# Mutating an antibody Fv against ribosomal protein uS9

The binder covers a largely helical surface of bacterial small ribosomal subunit protein uS9, where acidic side chains and lysines lie among hydrophobic ones. All structures and binding effects described here were computed, not observed in experiments.

Target sequence: MEAVGRRKTSIARVRLFAGKTTTVSINEKPLAKYFPTKELQDIVVEPLKELKLSEHFGISVKVKGGGAHSQAEAIRHGLARTLVAYDITWRKSLKHAGFLKRDPRAKERRKFGLKKARKAPQWSKR

Starting Fv: VH: QVQLVQSGAEVKKPGASVKVSCKASGYSFIYNPMNWVRQATGQGLEWMGWMRPRIGNTGYAQKFQGRVTMTRNTSISTAYMELSSLRSEDTAVYYCARDFFDVETGTLTEMDVWGQGTTVTVSS VL: QSVLTQPPSVSAAPGQKVTISCSGSSSILGKYFVYWYQQLPGTAPKLLIYSDDQRPSGIPDRFSGSKSGTSATLGITGLQTGDEADYYCGTYVRSRNRGYVFGGGTKLTVL

Predicted complex (target, then binder):
């Protein structure tokens, strides 16, 4: 399963594989090597903690653009979308948590050739 | 040093409510879910639910649905659990416990750090 | 509760090995990771084993976990008197408000 996440000018392509343990690789580096601060690491894996997963995934990310914080948020967004593609029953929890939202400024860039963004989610409908 | 420090013991009458606090330090509270677990004297562990501090959403165990409310104040890194309509069966030690993703091993651990516990006694 | 079943007690002498079982349906133990928690008298539980067989940093390798079919097992070798505690297995069941489920606990006595 694969999806793209975005935040400001950061773009992240996230892929899931079945695995023996849950691992996160970003631009071919372990998560802790790519993002040395605990806050950024926590941002990246927040969707995994939301779902209370019962299985392991290998998670591979290619990310570019922006600064470290916007990259971490782009990865979080892409990971949430990839998890929904893997199991649609997770959409409600991930939408409620706000992980499926994009930066509103992406709407203006969307008008120049990107697909229209969805409306902001409502907690009770997701 | 990761630490969860809970509020002190409470004595309540049946029908009252209790609110237990859990102050977190040494990690990013806002991005890591908090669980609540209770244990009656001489009994096993009973999971009550979880709360995510960033937006405050929750997932409650069915047994407590309608009586429990889990909240937080992110500015002071504190989680709260409130249990209403107390009965003698609610006499227990109440624990908070965090979830954590260990980036060194790449694994999600559940309830890897626990608070010291808060004794709630419900007596008539 | 019948979801996860543990013996109520086990005992062994110092230096010996003991195992503690955690039994459940294959629809639970075949699908979900098992966690083990140690609760020393008068203290909060402590994570001992995660993801069936992994040890957190700081847990000695004389503690081990395994899982097959309808059973998970905590193994403790080189028993010490400080190992006297209650031991709980637990697992997260994702569906239908089930959430986290604990076994009934096993009291370990070191004689």

Binder residues are marked HC (heavy chain) or LC (light chain), and unmarked residues belong to the target. Numbering is sequential along each chain.

## HC S28R + HC N35G + HC R54G + LC F33L

According to the structural model, these four mutations greatly decreased binding. In the parent sequence, HC S28 grazed D42, HC N35 hydrogen-bonded to K52, HC R54 formed a salt bridge with E46, and LC F33 lay against S54, E55 and H56. The variant could not be placed reliably, but glycine would have removed both polar side-chain interactions.

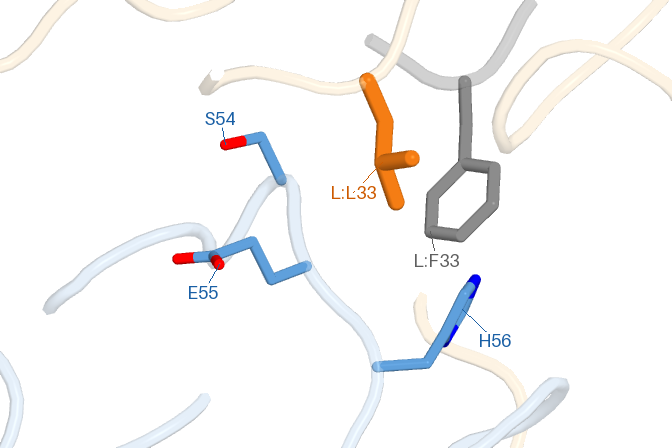
LC F33L beside target S54, E55 and H56, with the old side chain gray, the new one orange and target residues blue. These views use one predicted model apiece and draw its polar contacts as dashes; the text goes by what most predictions agree on, which may be fewer bonds.

## HC Y31S + HC W50N

Introduced into the binder, HC Y31S + HC W50N compromised predicted affinity. HC Y31 in CDR-H1 had covered E39, D42, I43 and E46, while HC W50 in CDR-H2 had rested against E50 and K52. No dependable pose emerged. Small polar residues probably could not replace the broad surfaces of these rings.

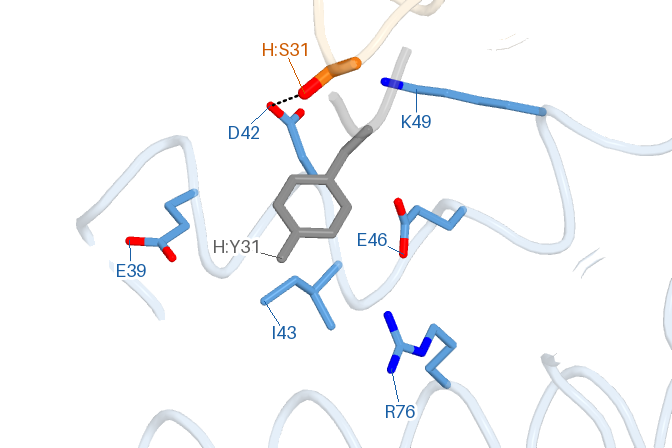
HC Y31S with target E39, D42, I43 and E46.

## HC R52Y + HC L108Y

The computed verdict on HC R52Y + HC L108Y was an impaired binder. HC R52 had paired with E50 and touched F99, and HC L108 had leaned on K49. Lost charge or added bulk may have mattered, but the uncertain structure left the cause open.

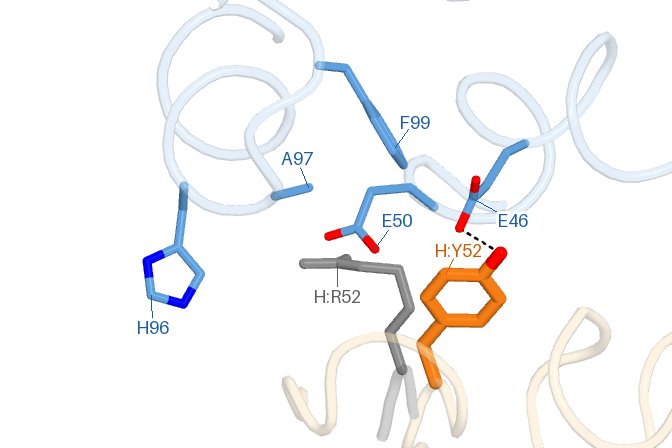
HC R52Y with target E50, A97 and F99.

## HC N32L + HC P33A + HC D99F + HC G106Y

On this prediction, the four mutations made binding much weaker. HC N32 had hydrogen-bonded to D42 and K49, and HC D99 had formed a salt bridge with K52. HC P33 and HC G106 had made only glancing contacts. Although the new pose was unresolved, hydrophobic replacements plausibly deprived charged target residues of their partners.

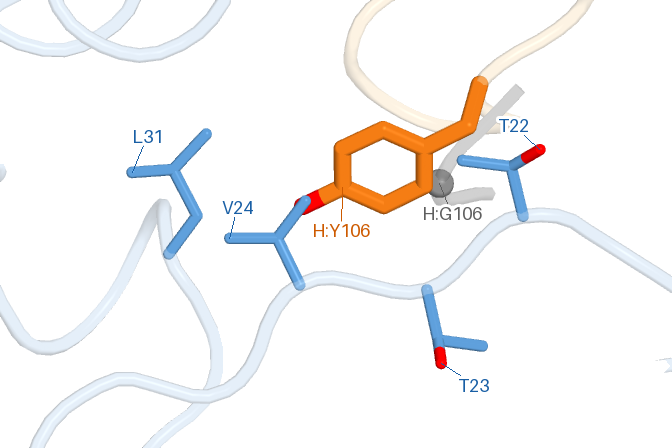
HC G106Y with target T22, T23, V24 and L31.

## HC Y31R + HC R54K

The HC Y31R + HC R54K variant was predicted to bind far worse. It replaced both the ring on the acidic helix and the arginine linking E46 with the A97 backbone, and yielded no trustworthy pose. Positive charge might seem suited to this patch, but arginine packs differently from tyrosine, and lysine offers fewer hydrogen-bonding directions than arginine.

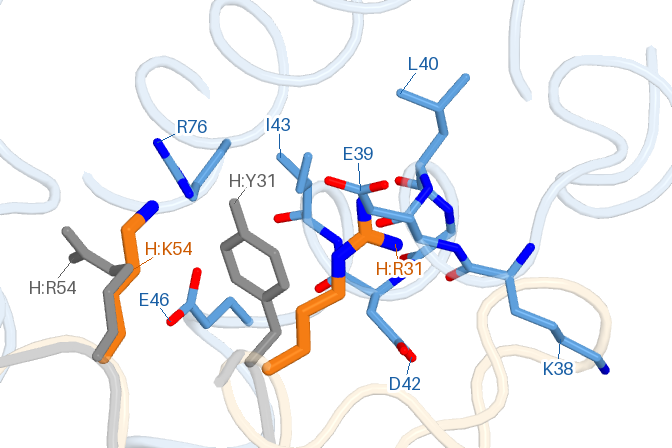
HC Y31R + HC R54K laid onto the earlier pose, with target E39, D42, E46 and R76.

## HC N32P + HC R52S

In the model, HC N32P + HC R52S decreased binding. The original side chains had bonded to D42 and K49, and to E50, respectively. Proline lacks an amide side chain and restricts the backbone, so it may have disturbed CDR-H1, though the new contacts could not be established.

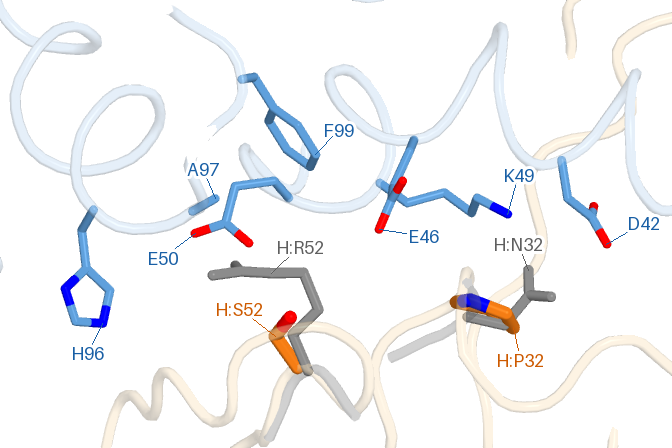
HC N32P + HC R52S laid onto the earlier pose, with target D42, K49 and E50.

## HC S28N + HC Y31K

Once introduced, HC S28N + HC Y31K gave a severely compromised computed affinity. HC S28 had only brushed D42, so losing the extensive packing of HC Y31 seemed the likelier cause. There was no reliable pose to confirm this.

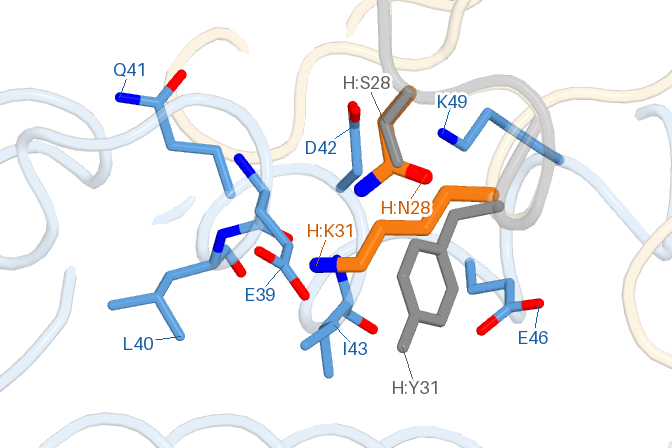
HC S28N + HC Y31K laid onto the earlier pose, with target E39, D42, I43 and E46.

## HC W50R + LC S51Y

For HC W50R + LC S51Y, the modelled verdict was impaired binding. HC W50 had contacted E50 and K52, while LC S51 had skimmed H56. An arginine here could attract E50 yet repel K52, a tentative explanation because the variant's placement was uncertain.

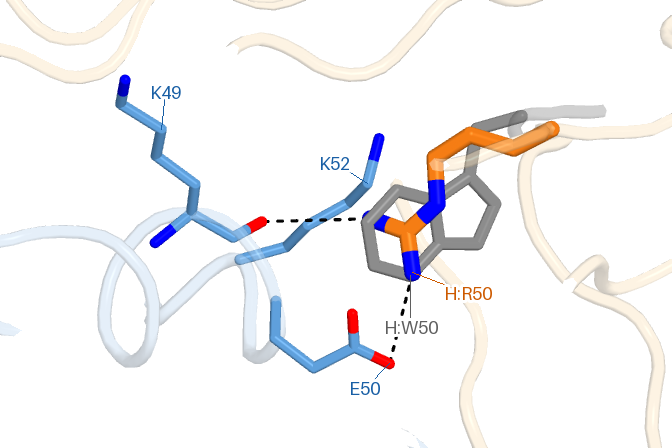
HC W50R with target K49, E50 and K52.

## HC T107K + HC T109I

The prediction was that HC T107K + HC T109I would make binding much weaker. In CDR-H3, HC T107 had scarcely reached T22, and HC T109 had no lasting target contact. Those contacts did not explain the loss, and the variant had no convincing pose.

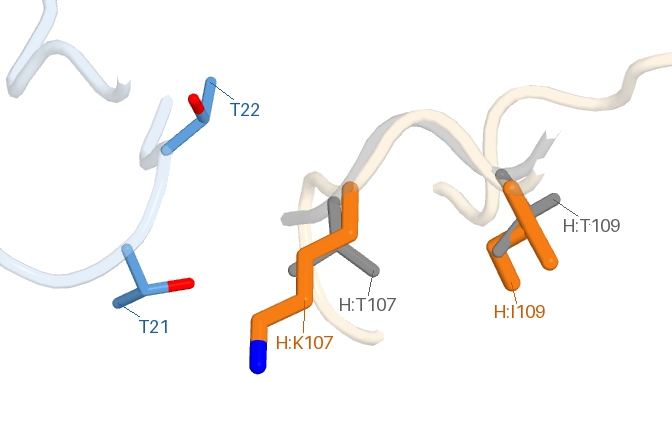
HC T107K + HC T109I with target T21 and T22.

## HC F100N + HC E110A

The HC F100N + HC E110A variant bound the target better in the model. HC F100 had lacked a steady partner, whereas asparagine lightly touched K38, D42 and K49, charged surroundings that plausibly suited an amide. Alanine gave up the contact of HC E110 with K52, and LC Y100 now packed against that lysine.

Elsewhere, the HC G106 backbone gained a hydrogen bond to T22, while contacts with Q41 and E55 lapsed. Neither mutation was tested alone, and both entered the parent sequence.

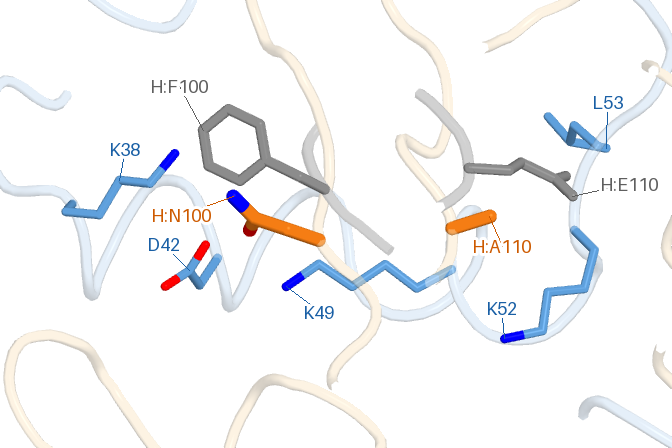
HC F100N + HC E110A with target K38, D42, K49 and K52.

## HC Y31N + HC N100E + HC F101I + HC V103L

According to the model, this combination sharply decreased binding. HC Y31 had covered the acidic helix, HC F101 had rested on V45, L48 and K49, and HC V103 had touched L31. Removing the rings may have cost packing, and HC E100 may have repelled D42, but no clear pose was found. The parent sequence was kept.

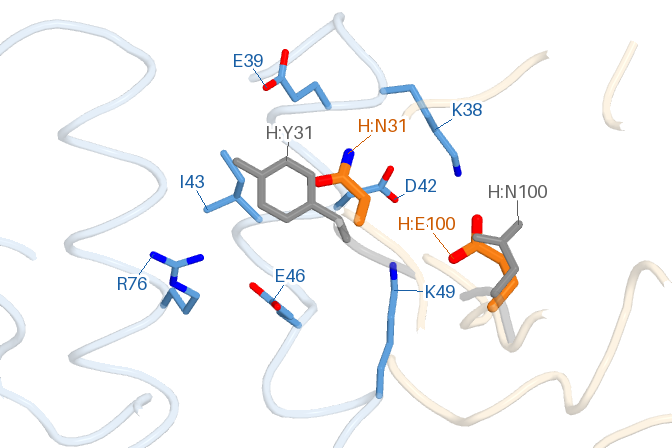
HC Y31N + HC N100E laid onto the earlier pose, with target K38, D42, E46 and K49.

## HC N100F + HC T105I + HC T107K + LC Q54K

Introduced together, these mutations lowered predicted affinity. Restoring HC F100 removed the light contacts with K38, D42 and K49. HC K107 reached T21, but neither HC I105 nor LC K54 engaged the target steadily. HC V103 regained Q41, while HC G106 lost its bond to T22 and HC L108 lost K52. The losses apparently outweighed the gains, and the parent sequence stood.

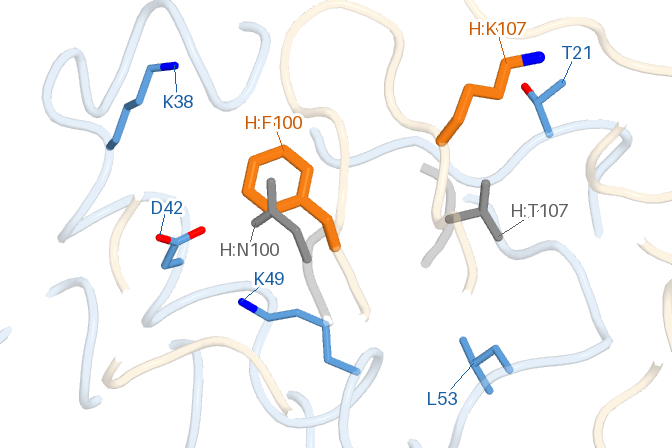
HC N100F + HC T107K with target T21, K38, D42 and K49.

## HC P33K + HC I55T + HC D99E + LC F33P

The computed verdict on this set was an improved binder. HC P33 had packed against K49, whereas lysine formed a salt bridge with E50. The longer acid HC E99 preserved the salt bridge with K52. HC T55 and LC P33 made only faint contacts where their predecessors had packed against A97 and the S54 loop, respectively.

HC N32 and the HC F101 backbone gained hydrogen bonds to D42 and K38, although HC Y31 lost D42 and HC G106 lost its bond to T22. The added polar pairing may have outweighed the reduced packing. All four mutations joined the parent sequence.

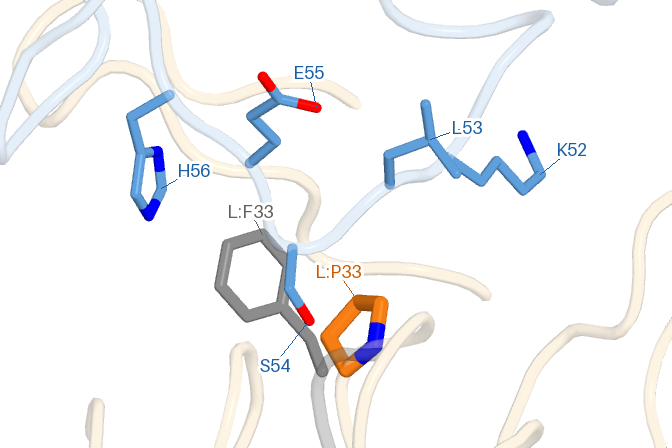
LC F33P with target K52, L53, S54 and H56.

## HC R52S + HC T109Y

On this prediction, HC R52S + HC T109Y made binding much stronger, and the variant became the parent sequence. Serine surrendered the arginine's contacts with E50 and A97. Unlike the threonine it replaced, HC Y109 packed against L48, K49 and K52 and hydrogen-bonded to the backbones of L48 and L53. Tyrosine suits such a site because its ring can lie along aliphatic side chains while its hydroxyl reaches the backbone.

The pose shifted, with HC K33 trading its E50 salt bridge for a bond to the K49 backbone and HC Y31 recovering D42. HC R52S had fared worse alongside HC N32P in an earlier parent sequence, so the tyrosine plausibly helped, but no variant isolated it.

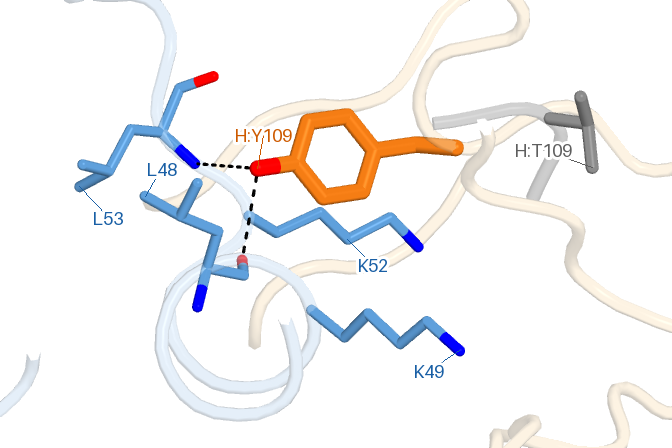
HC T109Y with target L48, K49, K52 and L53.

## The resulting design

The best design carried HC P33K + HC R52S + HC I55T + HC D99E + HC F100N + HC T109Y + HC E110A + LC F33P. It was predicted to bind far better than the starting Fv, with a confidently modelled interface.

Final Fv: VH: QVQLVQSGAEVKKPGASVKVSCKASGYSFIYNKMNWVRQATGQGLEWMGWMSPRTGNTGYAQKFQGRVTMTRNTSISTAYMELSSLRSEDTAVYYCARENFDVETGTLYAMDVWGQGTTVTVSS VL: QSVLTQPPSVSAAPGQKVTISCSGSSSILGKYPVYWYQQLPGTAPKLLIYSDDQRPSGIPDRFSGSKSGTSATLGITGLQTGDEADYYCGTYVRSRNRGYVFGGGTKLTVL

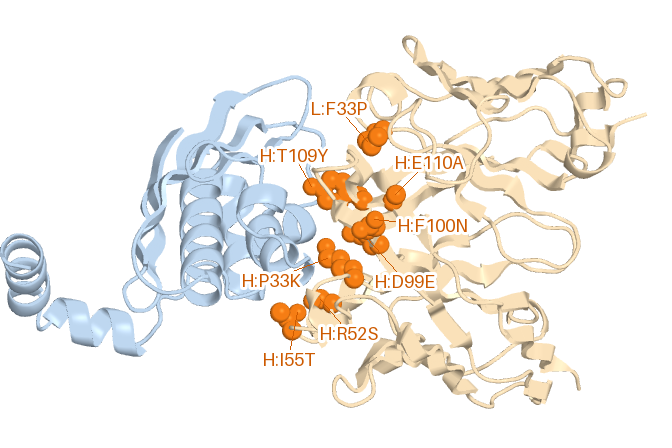
The final complex, with the target pale blue, the binder pale orange and mutated side chains as orange spheres.

## What this target wants from a binder

The predictions favored aromatic rings along the helical surface: HC Y31 over E39, D42, I43 and E46, HC F101 against V45 and L48, and HC Y109 beside L48, K49 and K52. They also favored complementary charges, with an acid at HC 99 for K52, HC D102 for K38, HC R54 for E46 and LC R98 for E50. LC Y92 and LC Y100 further surrounded K52, while HC N32 and HC K33 supplied hydrogen bonds to K49. Asparagine at HC 100 accompanied better outcomes than phenylalanine.

The predictions disfavored combinations that replaced HC Y31 or HC W50 with polar or basic residues, altered HC N32 or HC R54, removed the acid at HC 99, or placed lysine at HC 107. Because every variant contained several mutations, these preferences are best supported in the combinations tested.